# Designing a minibinder against ureidoglycolate hydrolase

The target was ureidoglycolate hydrolase from Alphaproteobacteria.

Target sequence: MLDVRELTAEAFAPYGQVVAPLRTGGQGAETGYDPEASASEAKLVLGNGEPRLWLMHLPHVGLGFTRIARHRRVTQCLGSLGGKEWLIGVAPPGDFSEDARPRLEDIVAFRVPGDRLIKLHVGTWHAGPHFIHDECLFFNLENLDTNRRDFHAVPLSAECRYRL

Starting binder sequence: MKEEKEFDDAYDAIEWLERELGMSAEFVQQNGGTSADSDLSADDLGGDEQIAELLQSMMSMGNRIGYNVTAEAKDGKIQVTIEKK

The predicted pose of the binder on its target:
């Protein structure tokens, strides 16, 4: 069982970057603004291919995973549309060898609000997006050939499940 | 509606299915099962077990979302069909 962490730039830093609004004015103007939002932008690595931005239309597939993947040539960006909260499992990049596997104890889970995006570092292991809704649209920025030439997926020795 | 296409390269078939299903191959591999009804094997695809499993997972995931998806290897080509149930 994975305890689901709240998404902050500091907590997410080993795995990627958070792109969040600088002002959260609809949440109370006096308390919703974070002027230290260096986490409001992400630096991307796209030059090893042709960048592709598309929408995925994903069904609900449950709240667990037995496989995890990484991209070693691109930073992938993800975010939901429609304000829907979602979940992702991640582990730090590690070495890039074909034999590399994340350890189960290094896999952590984050809750991603529907009003922000994440960027995964090159090589970050990830599983998801997962969510409780029946379906969800996702912003996906990567390279055109990521699923052909930049796709390293491995089975896990046990199922990881989100503790909600 | 039924769509059929033929491909010389299995990766082109996968990219086409990504567009038709609206899902990345990565998501499908992670969340799809393998179809017991599939007659594709790694031998049919030049020994590439990973791509054979991915095509099977795409057929399985298509079924979950209301599509009949089939893939056959024939005469050095891959014949793919997708039809809404």
């Amino acid at each position: 069982m994975l305890d689901v962490r709240e998404l902050t730039a500091e907590a997410f830093a080993p795995y990627g970057q958070v792109v969040a609004p600088l002002r959260t004015g609809g949440q109370g103007a006096e308390t919703g603004y974070d002027p230290e939002a260096s986490a409001s932008e992400a630096k991307l690595v796209l030059g090893n291919g042709e960048p592709r931005l598309w929408l995925m239309h994903l069904p609900h597939v449950g709240l667990g995973f037995t496989r995890i993947a990484r991209h070693r040539r691109v930073t992938q960006c993800l975010g939901s549309l429609g304000g829907k909260e979602w979940l992702i499992g991640v582990a730090p990049p590690g070495d890039f060898s074909e034999d590399a596997r994340p350890r189960l104890e290094d896999i952590v889970a984050f809750r991603v609000p529907g009003d922000r995006l994440i960027k995964l570092h090159v090589g970050t292991w990830h599983a998801g997006p997962h969510f409780i809704h029946d379906e969800c649209l996702f912003f996906n920025l990567e390279n055109l050939d990521t699923n052909r030439r930049d796709f390293h997926a491995v089975p896990l020795s046990a199922e990881c499940r989100y503790r909600l | 509606m039924k769509e059929e296409k033929e491909f010389d390269d299995a990766y082109d078939a996968i990219e086409w299915l990504e567009r038709e299903l609206g899902m990345s191959a990565e998501f499908v591999q992670q969340n799809g099962g393998t179809s017991a009804d599939s007659d594709l094997s790694a031998d049919d695809l030049g020994g590439d077990e990973q791509i054979a499993e991915l095509l099977q997972s795409m057929m399985s995931m298509g079924n979950r979302i209301g599509y009949n998806v089939t893939a056959e290897a024939k005469d050095g080509k891959i014949q793919v069909t997708i039809e809404k149930k």

All structures and binding outcomes here were computed, and none was measured in an experiment.

## The binder's first helix and the turn beyond it

The first trial, Tyr11→Phe, left predicted binding about the same. Tyr11, in the binder's first helix, lay against the target's Arg148, and Phe did likewise, suggesting that the ring sufficed without its hydroxyl. The swap was not kept, so the starting design remained the parent sequence, the best so far and the basis for the next trial.

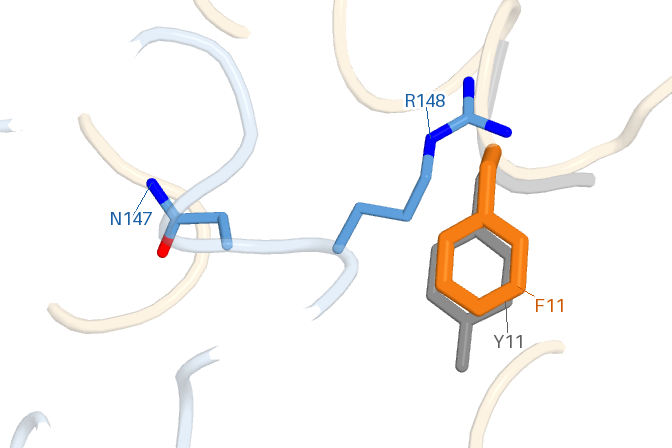
Tyr11→Phe beside target Asn147 and Arg148, with the old side chain in gray, the new one in orange and target residues in blue. Dashes in these pictures mark polar contacts in a single prediction; the text follows the consensus of the predictions, so the two can differ.

Ser24→Tyr + Phe27→Val ranked far worse. Binder Ser24, in the loop before the second helix, had touched the target's Trp54, while Phe27 had covered target Leu58, Pro59 and Val61. The variant could not be placed reliably on the target. Tyr may have crowded the loop, or Val may have been too small for that hydrophobic patch.

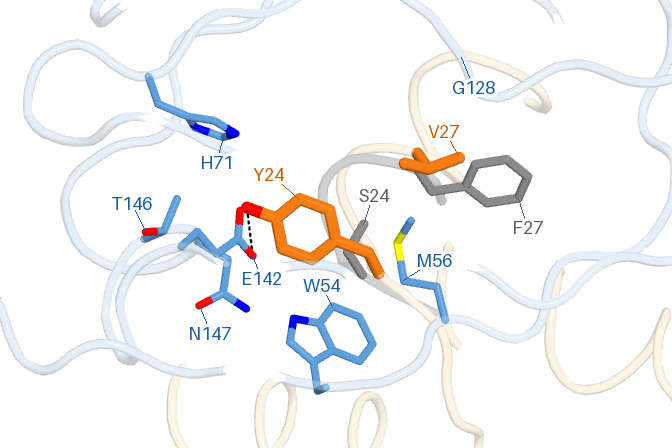
Ser24→Tyr + Phe27→Val, with target residues including Trp54, Met56 and Gly128.

## The pocket around binder position 26

Glu15→Arg + Glu26→Tyr was a much poorer predicted binder. Binder Glu15 had formed a salt bridge with target Arg148. Glu26, in the second helix, had nestled against the target's Ala69, His126 and Phe151, hydrogen bonding to His71 and His126 and, through its own backbone, to Asn147. No dependable binding position emerged. Repulsion from Arg148 and a bulky ring in the pocket were both plausible causes.

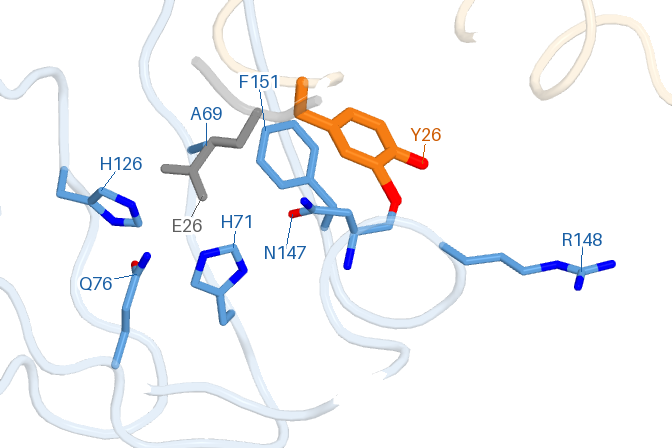
Glu26→Tyr among target Ala69, His71, His126 and Phe151.

With Leu21→Phe + Glu26→Asp, the design was predicted to bind more weakly. Binder residue 21 only grazed target His57 in either form. The shorter Asp26 touched the target's Asn147 and Phe151, but lost the histidine hydrogen bonds and sat near the negative charge of Glu142. Contacts shifted elsewhere too, and binder Asp9 lost its salt bridge to target Arg148. Asp26 looked the likelier cause, though it was not tested alone.

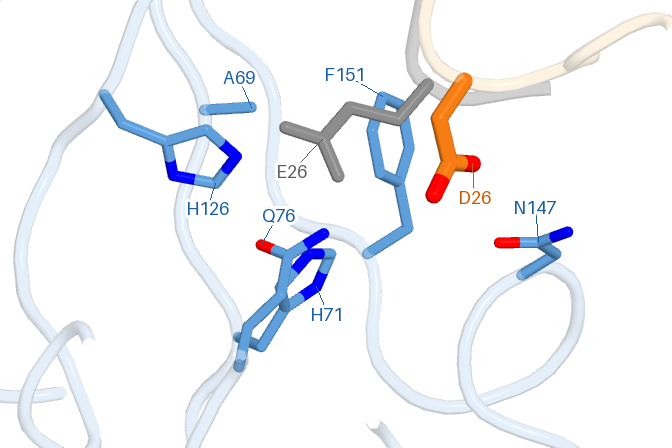
Glu26→Asp near target His71, His126, Asn147 and Phe151.

Glu26→Asn on its own ranked level with the parent sequence and was not adopted. Asn kept the hydrogen bond to target His126 and rested against His71 and Phe151, while giving up some of Glu's other contacts. The pocket apparently did not require a negative charge, and reaching His126 may have mattered more.

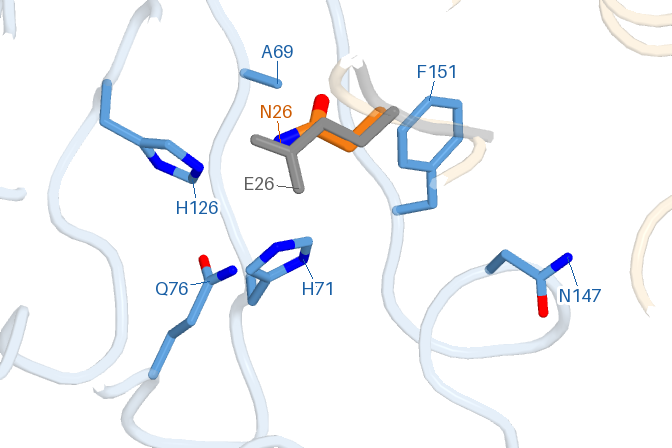
Glu26→Asn with target His71, His126 and Phe151.

Gly22→Arg + Glu26→Gln was expected to be a far weaker binder. Gly22, in the loop after the binder's first helix, had made a backbone-to-backbone hydrogen bond with target His57. The variant's placement was too uncertain to read contacts from. Gln is close to Glu in size, but with the loop altered as well, neither swap could be singled out.

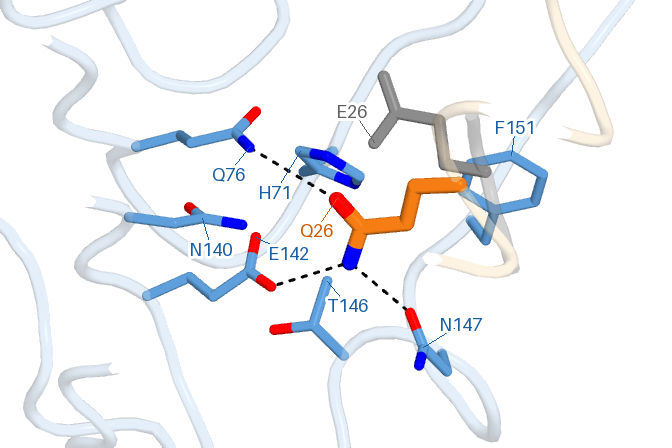
Glu26→Gln with target residues including His71, Glu142, Asn147 and Phe151.

Predicted binding fell sharply with Glu26→Arg. In place of Glu's hydrogen bonds to the target histidines, there was no well-defined complex at all. This swap came alone, so the loss belonged to position 26. Arg is long and its side chain donates hydrogen bonds rather than accepting them, probably a poor match for a pocket that accommodated Glu and Asn.

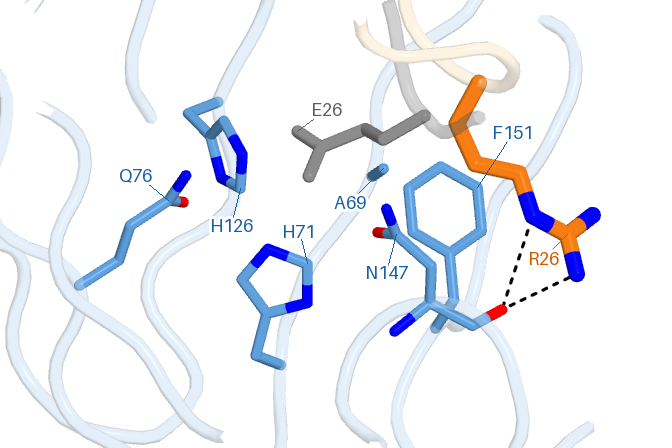
Glu26→Arg near target Ala69, His71, His126 and Phe151.

## The target's Arg52, Arg67 and the loop around Val61

Tyr11→Phe + Glu18→Trp ranked much worse. Binder Glu18, in the first helix, had made a salt bridge with target Arg52 and a hydrogen bond with Asn147, and the variant found no convincing fit. Since Phe11 alone had been harmless, suspicion fell on Trp18, a large ring replacing a carboxylate among polar partners.

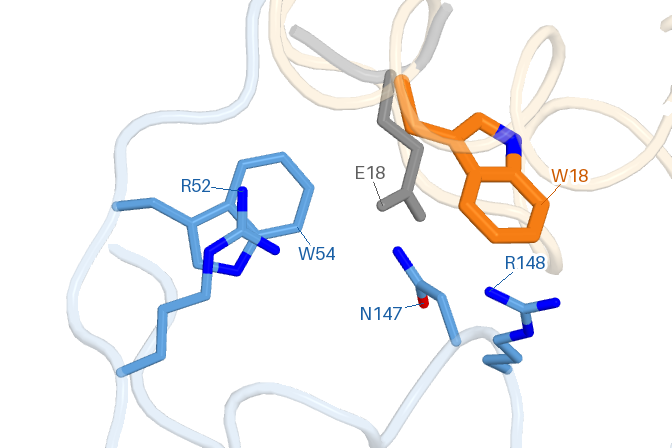
Glu18→Trp near target Arg52, Trp54, Asn147 and Arg148.

Arg64→Tyr was predicted to bind more tightly. Arg64, in the binder's third helix, had merely brushed target Val61. Tyr settled against the target's Pro59 and hydrogen bonded to the backbone of His60. Aromatic rings pack well on proline, and a hydroxyl can engage exposed backbone, which likely explained the gain. Tyr64 joined the parent sequence.

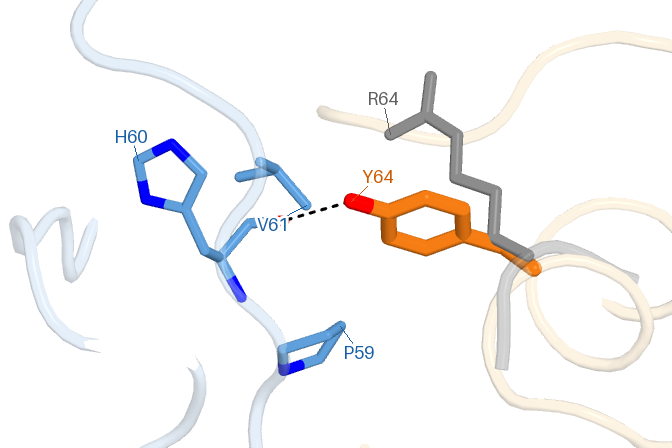
Arg64→Tyr beside target Pro59, His60 and Val61.

Gln29→Glu + Glu83→Thr was predicted to bind far worse. Gln29, in the binder's second helix, had leaned on target Arg67 and Phe151, and Glu kept the Phe151 contact while forming a salt bridge with Arg67. However, binder Gln30 lost its hydrogen bond to the Arg67 backbone and its contact with target Ala127, and binder Glu26 ended up near target Glu142. Those shifts may have outweighed the salt bridge. Binder residue 83 had no consistent target contact either way, though an indirect effect remained possible.

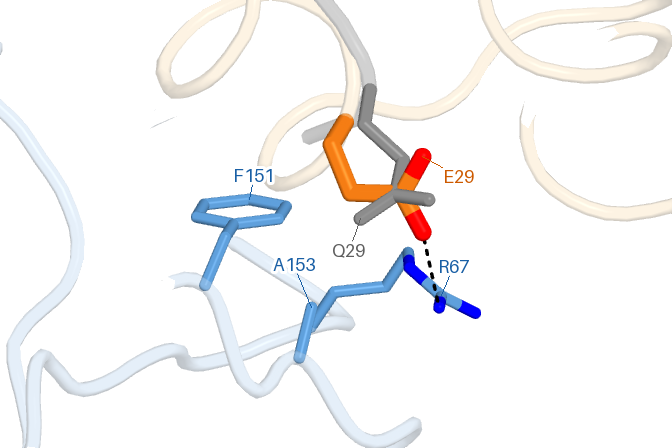
Gln29→Glu with target Arg67, Phe151 and Ala153.

Asn31→Leu also produced a much poorer predicted binder. Asn31, in the binder's second helix, had rested on target Val61, seemingly a reasonable neighbor for Leu. Yet the variant could not be positioned with any certainty, and the contacts did not explain why.

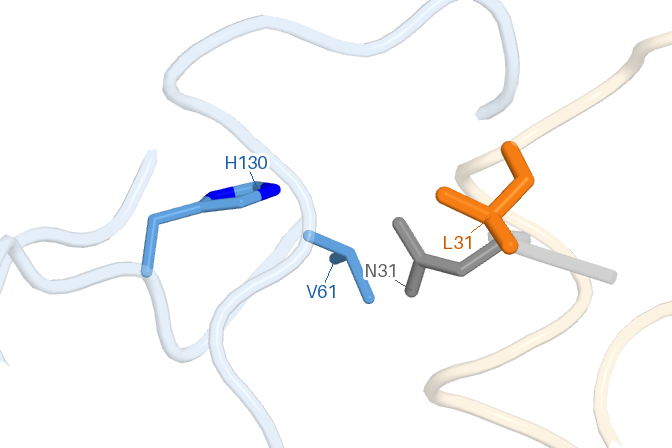
Asn31→Leu near target Val61 and His130.

Glu15→Asp + Phe27→Trp ranked better. Binder residue 15 traded its salt bridge with target Arg148 for a hydrogen bond to Asn147. Trp27 kept Phe's hold on the target's Leu58, Pro59 and Val61 and added a hydrogen bond to the Pro129 backbone, something its ring NH allows and Phe cannot offer. Binder Glu26 lost its backbone bond to Asn147, and Gln29 its contact with target Phe151. Trp looked well suited to the patch, but the credit could not be divided, and both swaps were carried forward.

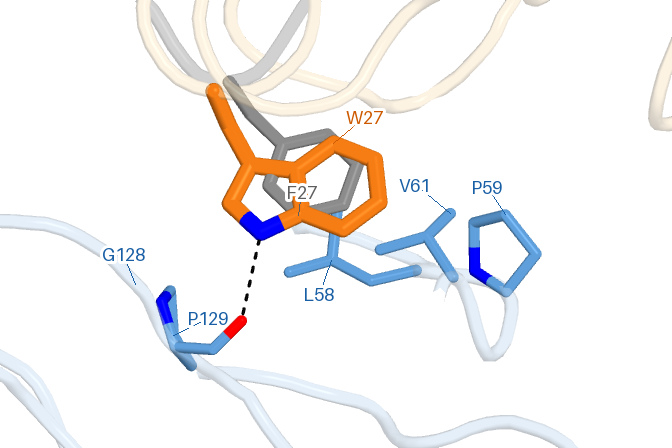
Phe27→Trp with target Leu58, Pro59, Val61, Gly128 and Pro129.

## The target's His57 strand and the surface around Phe151

Leu21→Glu + Gln50→Leu was expected to be a much weaker binder. Both binder positions had been peripheral, with Leu21 just reaching target His57 and Gln50, in the third helix, skimming target Phe151. Even so, no trustworthy complex was predicted. Such light contacts could not account for the drop, although replacing Leu21 with a charge might have disturbed the binder's own packing.

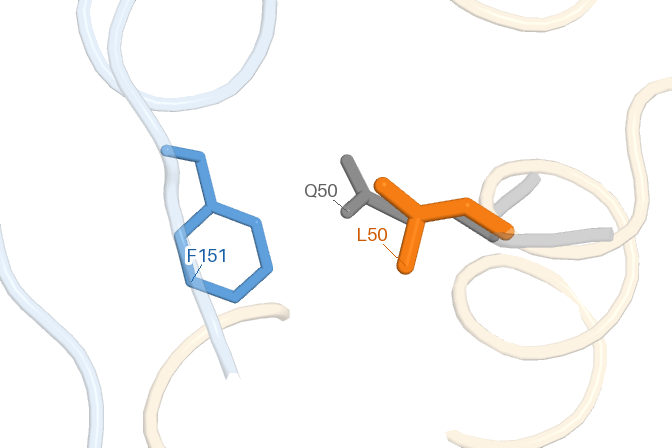
Gln50→Leu beside target Phe151.

Gly22→Gln + Asn31→Leu made no real difference to predicted binding and was set aside. Binder Gln22 preserved the backbone bond to target His57 and added side-chain contact with it. Leu31 stayed on target Val61 but lacked the hydrogen bond that Asn made to His130 in this parent sequence. Binder Gln30 gained a backbone bond to target Thr66, and Gln50 moved against Phe151. Leu31 had been very costly earlier, so its effect seemed to depend on context, perhaps on Gln22 or the newly acquired Asp15 and Trp27.

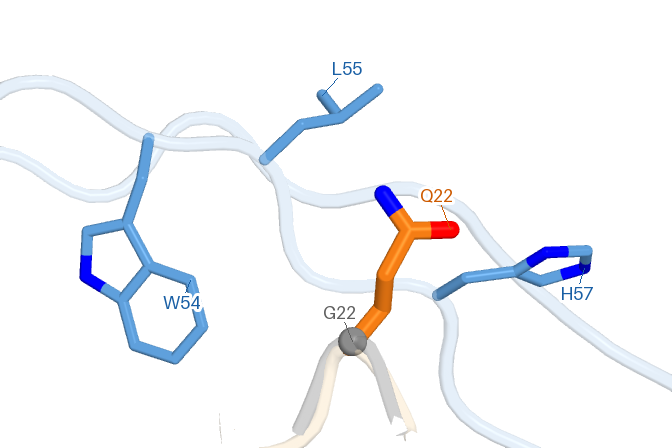
Gly22→Gln near target Trp54, Leu55 and His57.

Gln29→Trp + Gln50→Phe was a better predicted binder. Binder Gln29 had touched only target Arg67, whereas Trp spread across Arg67, Ala153 and Val154 and hydrogen bonded to Arg67 through its own backbone. Phe50 turned a glancing contact into packing against the target's Phe151 and Ala153. Together the rings covered a largely nonpolar surface that the glutamines had hardly used, the probable source of the gain. Both entered the parent sequence.

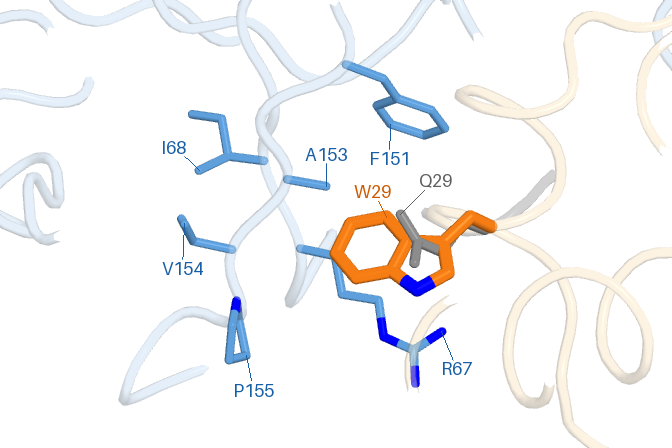
Gln29→Trp with target residues including Arg67, Phe151, Ala153 and Val154.

Glu18→Asp + Phe50→Ile ranked far worse. Binder Asp18 still touched target Trp54 and hydrogen bonded to Asn147, but the salt bridge to Arg52 was gone. Ile50 made no lasting contact where Phe had met target Phe151 and Ala153. Binder Tyr11 and Asp15 also let go of Asn147. Both replacements may simply have been too short, and their separate costs were unknown.

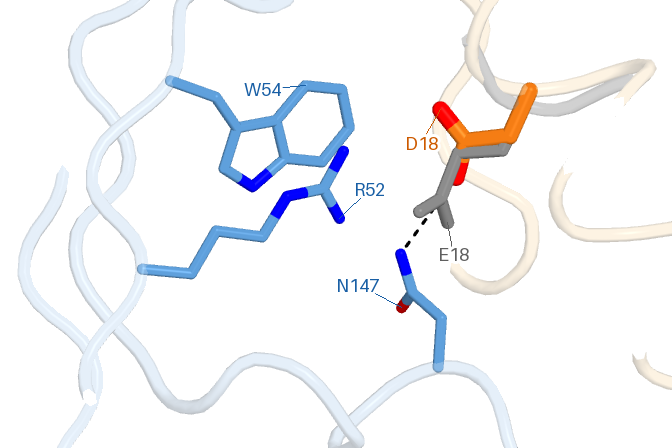
Glu18→Asp near target Arg52, Trp54 and Asn147.

Asp9→Glu + Trp29→Gln was predicted to bind more weakly. Asp9, in the loop before the binder's first helix, had formed a salt bridge with target Arg148, which Glu failed to hold despite its identical charge. Gln29 only grazed the target's Arg67, Phe151 and Ala153, losing Trp's broad coverage. Binder Tyr11 and Asp15 again parted from target Asn147. Either swap could have contributed.

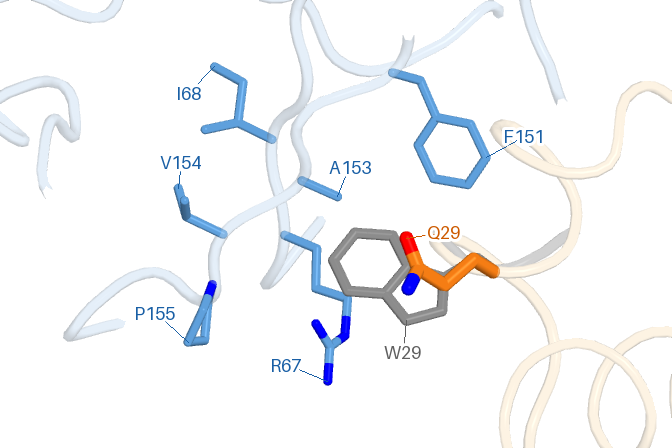
Trp29→Gln with target residues including Arg67, Phe151, Ala153 and Val154.

Glu18→Arg + Trp29→Met ranked worse. Binder Arg18 placed a positive charge beside target Arg52, where Glu had made a salt bridge. Met29 kept contact with target Arg67 but not with Ala153 or Val154, suggesting that a flexible hydrophobic chain was an incomplete substitute for the ring. Binder Ala25 gained contacts with target Asn147 and Phe151, while Tyr11 and Asp15 lost theirs with Asn147. The parent sequence stayed unchanged.

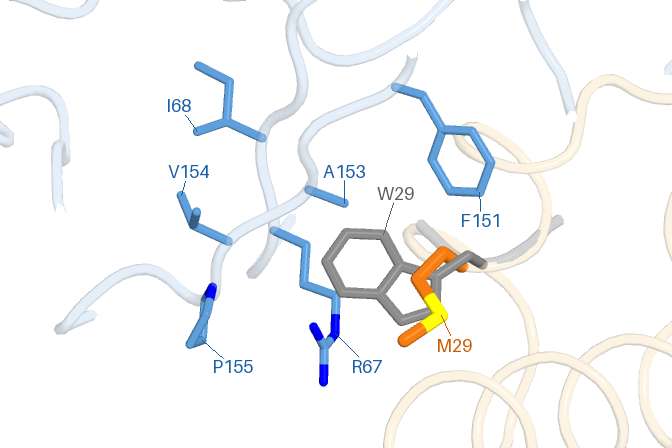
Trp29→Met with target residues including Arg67, Phe151, Ala153 and Val154.

## The whole interface

The best design overall carried Glu15→Asp + Phe27→Trp + Gln29→Trp + Gln50→Phe + Arg64→Tyr. It ranked far better than the starting design, and its interface was predicted with confidence.

Final binder sequence: MKEEKEFDDAYDAIDWLERELGMSAEWVWQNGGTSADSDLSADDLGGDEFIAELLQSMMSMGNYIGYNVTAEAKDGKIQVTIEKK

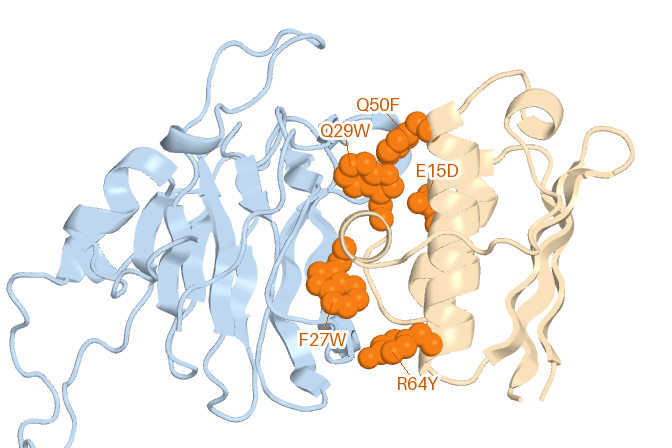
The final complex, with the target in pale blue, the binder in pale orange and side chains that differ from the start as orange spheres.

The predictions favored aromatic side chains on two target surfaces. Around the target's Leu58, Pro59 and Val61, binder Trp27 and Tyr64 combined packing with hydrogen bonds to the target backbone. Across the target's Arg67, Phe151, Ala153 and Val154, binder Trp29 and Phe50 supplied broad coverage. Only Tyr64 was tested alone, but every trial that shrank the side chain at 27, 29 or 50 ranked worse, always alongside another swap.

At the polar sites, the predictions favored the right reach as well as charge. Binder position 26 suited Glu or Asn, each able to hydrogen bond to target His126. Position 18 did best as Glu, which reached target Arg52. Binder Asp9 and Asp12 paired with target Arg148, beside a Tyr at 11 that could earlier be exchanged for Phe, and Asp15 bonded to target Asn147. Binder residue 22, as Gly or Gln, and Gln30 added hydrogen bonds to the target backbone, while Asn was the safer choice at 31.

The predictions argued most clearly against Arg at binder position 26 and, less directly, against a bulky ring at 18 or 26, a positive charge facing target Arg52 or Arg148, and shorter side chains at 18 and 50. They favored preserving this polar network while extending rings over the nonpolar surfaces beside it.